Researcher: How does a helical minibinder hold a patch made mostly of loops, where an aromatic ring, prolines and a valine lie among hydroxyl groups and a charged arginine? The target is a two-component system DNA-binding response regulator from Gammaproteobacteria.

The target sequence is MARGEFREDLYYRLNVVSLKIPALAERTEDIPLLANHLLRQAAERHKPFVRAFSTDAMKRLMTASWPGNVRQLVNVIEQCVALTSSPVISDALVEQALEGENTGAANLC

The starting binder, 76 residues long, is SMRFRILQRIRRRLRRLRRRAVRLGDRKLVARIDRLLKWVSNVLSKSENKGVPIADEEVNAAMSLYDDLKAKVDAQ

Predicted starting complex, target first:
Amino acid sequence: MARGEFREDLYYRLNVVSLKIPALAERTEDIPLLANHLLRQAAERHKPFVRAFSTDAMKRLMTASWPGNVRQLVNVIEQCVALTSSPVISDALVEQALEGENTGAANLC
Amino acid sequence: SMRFRILQRIRRRLRRLRRRAVRLGDRKLVARIDRLLKWVSNVLSKSENKGVPIADEEVNAAMSLYDDLKAKVDAQ
């Protein structure tokens, strides 16, 4: 009896720690601030010409599933910065970067 | 439209800034100004010839990039 409860308590503690890293898809309101911060960092390092996401690009970022979580978001943004010819990143470029980054992983799940 | 007139003003200011950068001999700065000029001109052309709406983000980016370039030219 008591040992079964102790084992279950330990299991819940480990799962609670695991679950404290929430997925971006569960925190879509955080995406505009995080994406704009990551854009600034990537642009400063590579292309100071790049300044913003278009409204449609940001909407697309907010509706994505993000199976790779923050790491995937970083990679998508860096790809957009590397490929864009405009100071304003388009929704088409975000879509292209999303398809390249998450198609295989998402489909396997 | 107001966004169109703002971008036209930025384009004129960029042309003047370019002349200053050329006189300073800063080829990297001239290239940066030319890149922004090309992009702003394309936005204006699409608006005028194809009716493509000019976005606030485009005006804001043009203003921000102009301010940065002007600061660099002025610091010379």

Modeller: It has to cover nonpolar surface while giving the polar groups partners. All the structures and binding effects here are computed by a prediction model, and none is measured in a laboratory.

From the binder's helix 2, R35 and L36 rest against target F49, and W39 against target P87. From helix 3, E57 hydrogen-bonds to target T55, and L65 lies across target F49, R51 and P87. Binder A61, S64 and D68 also meet R51, through packing, a hydrogen bond and a salt bridge respectively.

Researcher: What does N42Q/L69Y do to this binder?

Modeller: Predicted affinity rises, and this mutant becomes the working design. Position 42, on helix 2, has no lasting target contact with either amide. On helix 3, L69 has none either, whereas the longer tyrosine grazes target F49. That may extend the nonpolar contact a little, but the substitutions come together, so neither can take the credit.

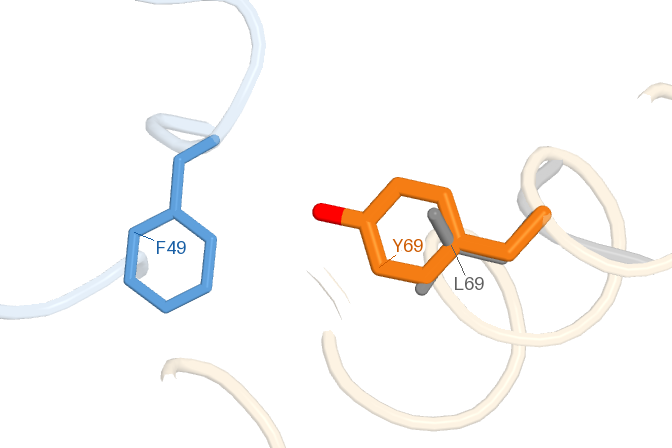
L69Y near target F49, with the old side chain in gray, the new one in orange and the target in blue. Dashes in these pictures mark polar contacts in a single prediction; the text counts only contacts that most of the models share.

Researcher: And R35V/E57D/A61Q?

Modeller: Predicted affinity falls sharply, and the binder has no reliable placement. In the working design, R35 leans on target F49, despite the like charge of target K47 nearby. Binder E57 bonds to T55, and A61 fits against R51 and P87. Aspartate may be too short to reach, or glutamine too large to fit, but the effects cannot be separated.

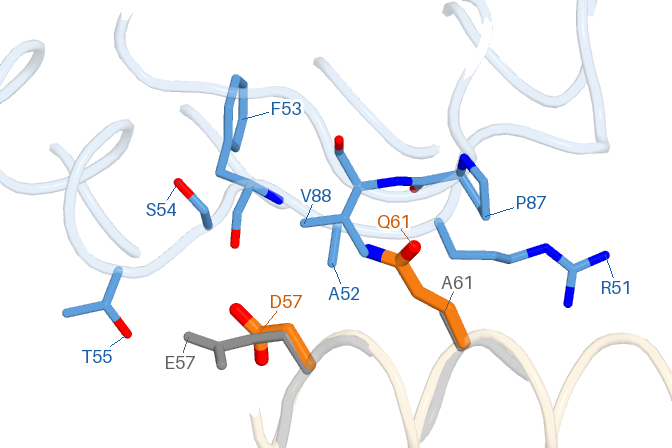
E57D and A61Q overlaid on the earlier pose, with target residues including R51, T55 and P87.

Researcher: What about D68Y alone?

Modeller: It lowers predicted affinity. Binder D68 forms a salt bridge with target R51, and with tyrosine the pose becomes uncertain. A neutral ring cannot replace the carboxylate's charge, which is the likely cost.

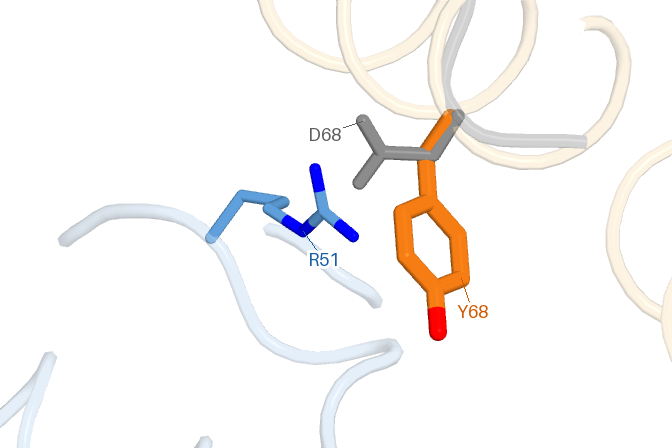
D68Y beside target R51, superimposed on the earlier pose.

Researcher: How does E58Y/S64D fare?

Modeller: Predicted affinity falls, with no dependable pose. Beforehand, binder E58 only brushes target V88, while S64 hydrogen-bonds to target R51. An acid beside arginine looks attractive, but aspartate may hold its charge in the wrong place, and it is a poor helix former. The tyrosine could equally be responsible.

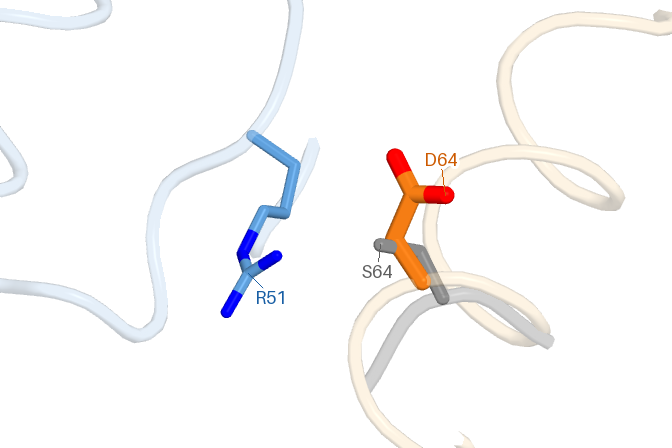
S64D shown with target R51.

Researcher: What happens with L36G/W39I, on helix 2?

Modeller: There is a large fall in predicted affinity, and the binder's position is unresolved. In the working design, L36 covers target F49, while W39 spreads over target S86, P87 and V88 and hydrogen-bonds to S86. Glycine removes a side chain and tends to loosen a helix, and isoleucine lacks both the broad ring and its NH. Both nonpolar contacts plausibly suffer.

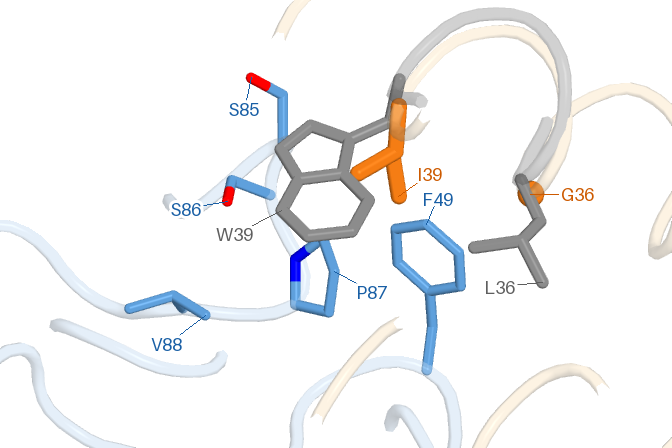
W39I and L36G on the earlier pose, with target F49 and S85 through V88.

Researcher: And W39F/E58L?

Modeller: Predicted affinity falls steeply here too, leaving no trustworthy pose. Phenylalanine stays aromatic, but it is smaller than tryptophan and cannot donate a hydrogen bond to target S86. Leucine removes a charge at the rim, near target V88. The ring change is the more obvious suspect, though this pair does not isolate it.

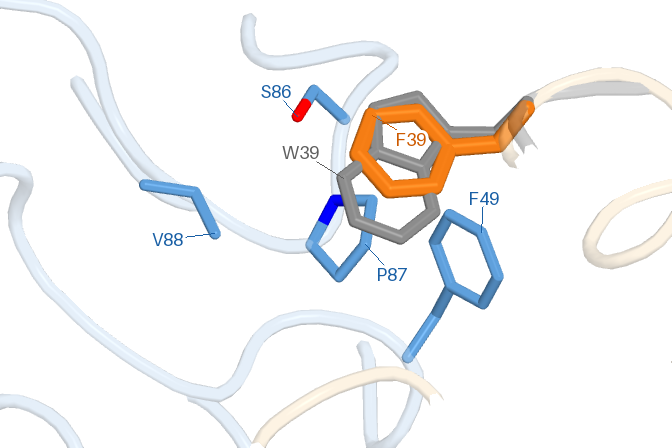
W39F overlaid on the earlier pose, near target F49, S86, P87 and V88.

Researcher: What does M63Q give?

Modeller: A large rise in predicted affinity, so it joins the working design. Neither methionine nor glutamine at this helix 3 position keeps a contact with the target, so the contacts do not explain the gain. Perhaps a polar, helix-friendly side chain suits the binder's own fold better here.

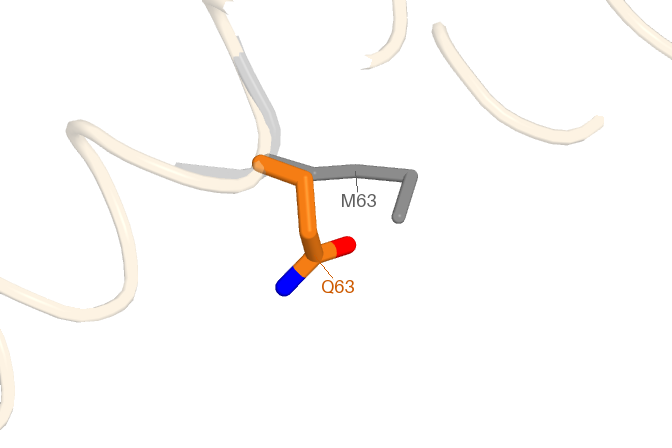
M63Q, with no target residue near enough to draw.

Researcher: Consider R35M/W39N/D68Y.

Modeller: Predicted affinity drops a long way, and no clear binding mode emerges. The original residues meet target F49, the S86 to V88 loop and R51 respectively. Methionine could still offer nonpolar surface, but asparagine is much smaller than tryptophan, and tyrosine gives up the salt bridge. D68Y is already unfavorable alone, so it probably contributes.

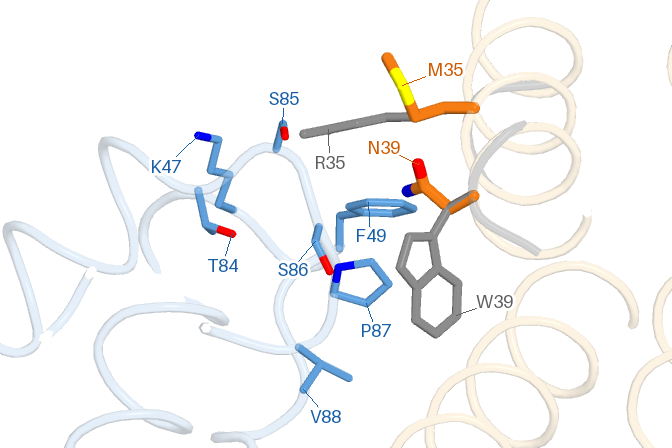
W39N and R35M on the earlier pose, with target residues including K47, F49 and P87.

Researcher: What about W39L/A61Q?

Modeller: This mutant also falls far in predicted affinity and cannot be placed with confidence. Leucine is hydrophobic but lacks the flat face and hydrogen-bond donor that W39 presents to the target loop. Binder A61 sits against target R51, where glutamine may be crowded. Either substitution could do the damage.

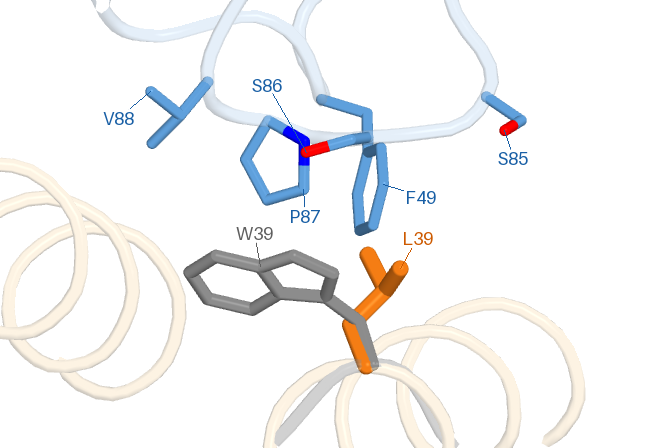
W39L superimposed on the earlier pose, beside target F49 and S85 through V88.

Researcher: And K38N/Y69H?

Modeller: Predicted affinity goes down. Binder position 38, on helix 2, has no persistent target contact before or after, while histidine loses Y69's light touch on target F49. Elsewhere, binder W39 stops packing against target S86. That suggests a small shift in how the binder sits, which either substitution might cause.

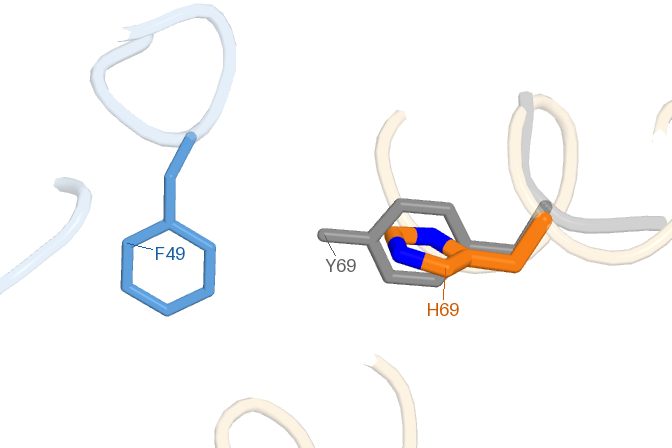
Y69H shown with target F49.

Researcher: How does L36I/E57H/S64T compare?

Modeller: Its predicted affinity falls heavily, and the pose is uncertain. Binder E57 normally lies against target S54 and hydrogen-bonds to the backbone and side chain of T55, an arrangement histidine may not reproduce. The other substitutions put beta-branched residues, which helices tolerate less well, at the contacts with target F49 and R51.

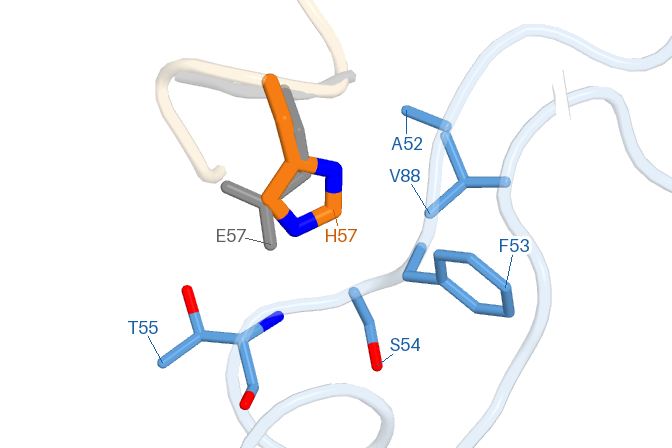
E57H on the earlier pose, with target A52 through T55 and V88.

Researcher: What if the mutant is L36V/S64T?

Modeller: Predicted affinity falls. Valine still meets target F49, and threonine still hydrogen-bonds to target R51, but binder W39 loses its packing against S86 and V88. The substitutions seem to preserve their local contacts while disturbing the fit nearby. The previous mutant's steeper fall may reflect E57H, although position 36 differs too.

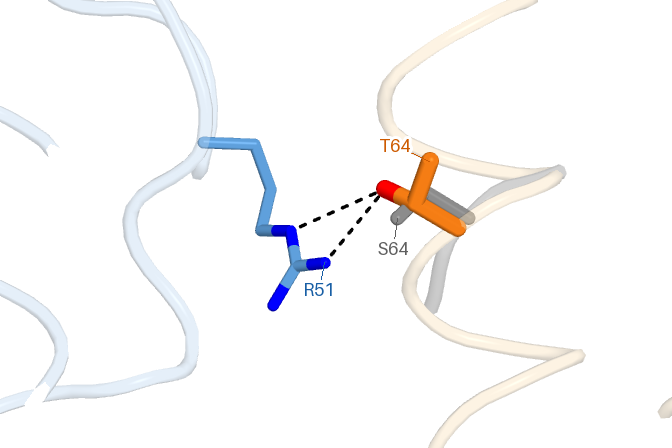
S64T beside target R51.

Researcher: And E57T/S64Y/L65W, all on helix 3?

Modeller: That brings a steep fall in predicted affinity, with no settled pose. Binder L65 nestles among target F49, R51 and P87, and S64 bonds to R51, so large rings at both positions may overfill the space. Threonine is probably also too short to make E57's bonds to target T55.

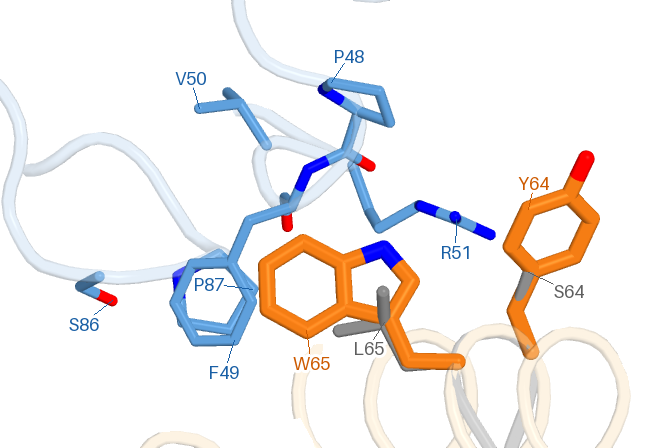
L65W and S64Y overlaid on the earlier pose, with target residues including F49, R51 and P87.

Researcher: What does I6R do, on helix 1?

Modeller: It raises predicted affinity and is carried into the working design. Neither residue makes steady contact with the target, so the interface offers no direct explanation. Arginine favors helices and is comfortable in water, which might help the binder itself.

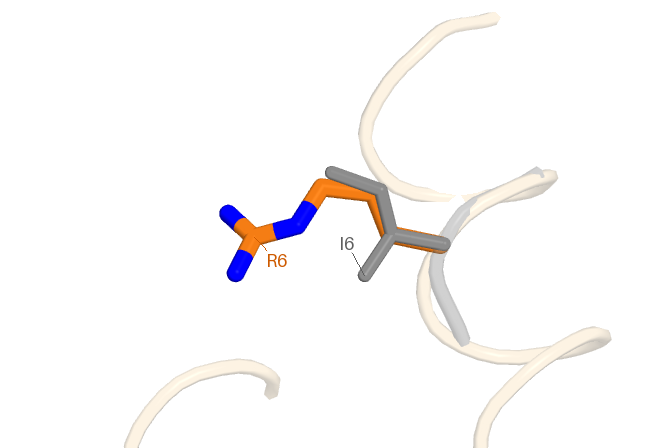
I6R, with no target residue within drawing distance.

Researcher: How does D68Y behave in this working design?

Modeller: Predicted affinity falls sharply. This time the tyrosine has a defined place, against target P48, but the salt bridge to target R51 is gone. The new packing apparently cannot pay for the lost charge pair, and the substitution is unfavorable in both backgrounds.

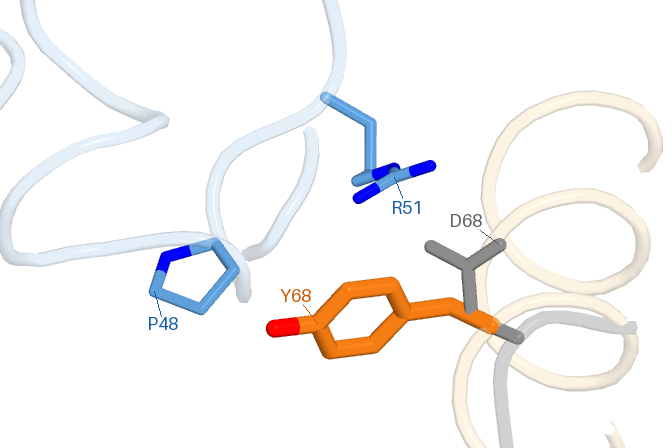
D68Y with target P48 and R51.

Researcher: And W39F by itself?

Modeller: Predicted affinity falls. Tryptophan spans target S86, P87 and V88 and hydrogen-bonds to S86, whereas phenylalanine retains only P87. This isolates position 39 and suggests that the indole's breadth, its NH or both add something beyond aromatic character.

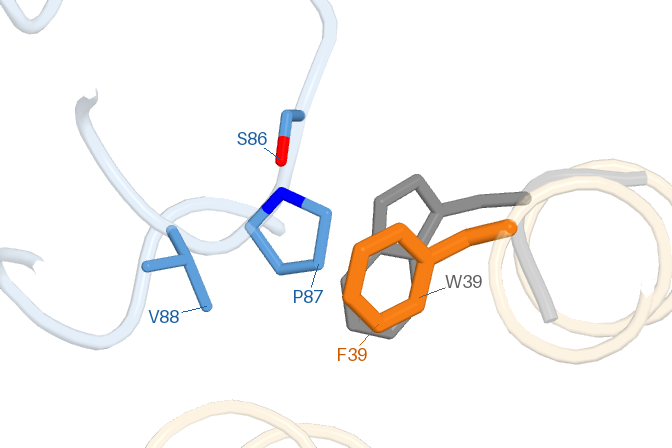
W39F next to target S86, P87 and V88.

Researcher: What about D68L?

Modeller: The fall in predicted affinity is large, and the binder loses its well-defined placement. Leucine suits a helix but cannot form aspartate's salt bridge with target R51. Since aromatic and aliphatic replacements both fare badly, the missing negative charge is the simplest inference.

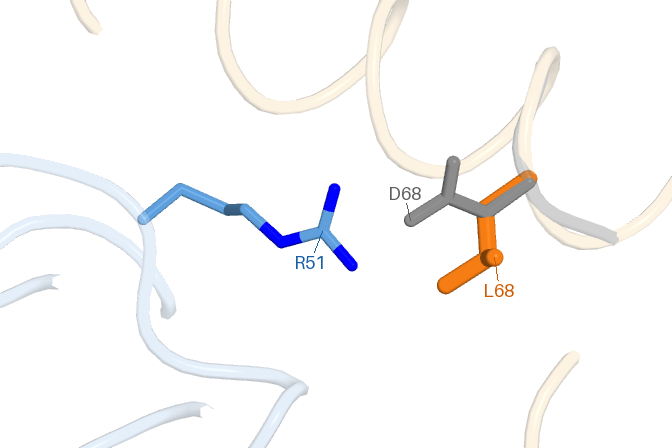
D68L on the earlier pose, beside target R51.

Researcher: How does R35L/E57S come out?

Modeller: Predicted affinity declines. Leucine keeps the contact that binder R35 makes with target F49. Serine, however, only skims target F53, S54 and V88, and the hydrogen bonds to T55 disappear. That points toward position 57, though a cost from R35L cannot be excluded.

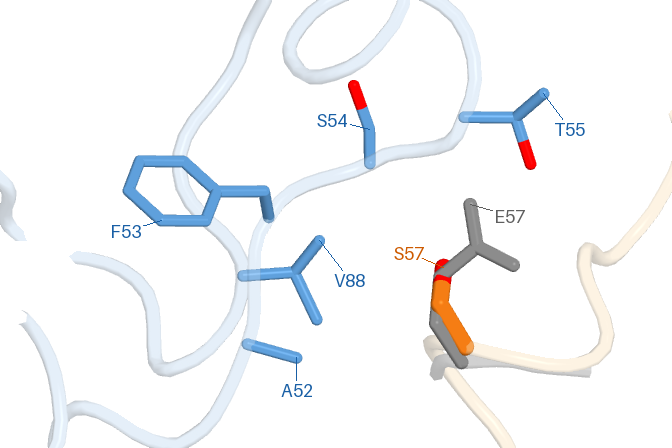
E57S with target A52 through T55 and V88.

Researcher: And R32D/S64E/A71E?

Modeller: Predicted affinity rises, and all three substitutions enter the working design. At binder position 64, a hydrogen bond to target R51 becomes a salt bridge, alongside the one from D68. Positions 32, on helix 2, and 71, on helix 3, have no stable target contact before or after. S64E is the likeliest contributor, but it is not isolated. Glutamate's longer reach and better helix propensity might explain the contrast with the mutant containing S64D.

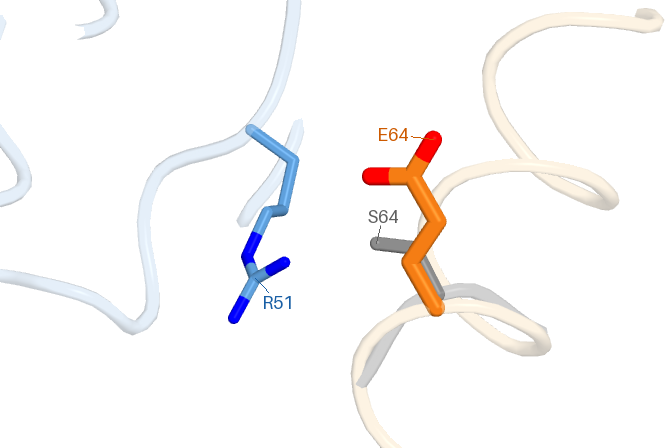
S64E shown with target R51.

Researcher: Which design is best overall?

Modeller: That one, which carries I6R/R32D/N42Q/M63Q/S64E/L69Y/A71E. Its predicted affinity is far above the starting binder's, and its interface is modelled with confidence.

Its sequence is SMRFRRLQRIRRRLRRLRRRAVRLGDRKLVADIDRLLKWVSQVLSKSENKGVPIADEEVNAAQELYDDYKEKVDAQ

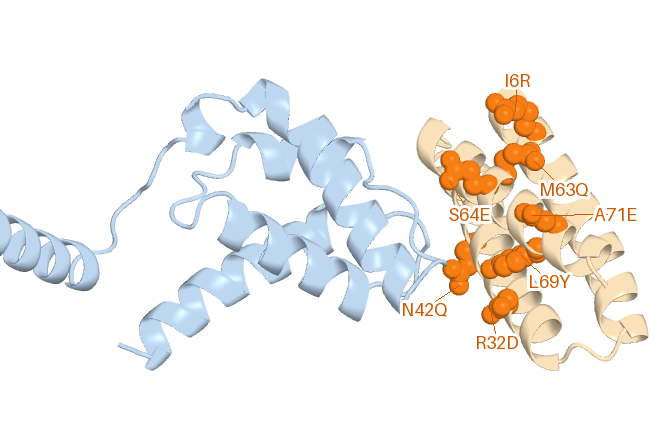
The whole final complex, with the target in pale blue, the binder in pale orange and side chains that differ from the start as orange spheres.

Researcher: So what does this target want from a binder?

Modeller: The predictions favor a close-fitting nonpolar center with polar anchors around it. Binder L36 and the aliphatic stem of R35 cover target F49, while L65 fits among F49, R51 and P87. Tryptophan is preferred at binder position 39, where it covers the target's S86 to V88 loop and supplies a hydrogen bond. Glutamate at 57 reaches target T55, and glutamate at 64 and aspartate at 68 pair with target R51, with a small alanine at 61 beside them. Away from the contacts, the polar Q63 and R6 each improve predicted affinity, for reasons that remain uncertain.

The predictions argue most directly against shrinking W39 or putting a hydrophobic residue in place of D68. With less certainty, because the substitutions come in groups, they also disfavor shortening E57, trimming or beta-branching L36, and crowding positions 61, 64 and 65 with bulky neutral side chains.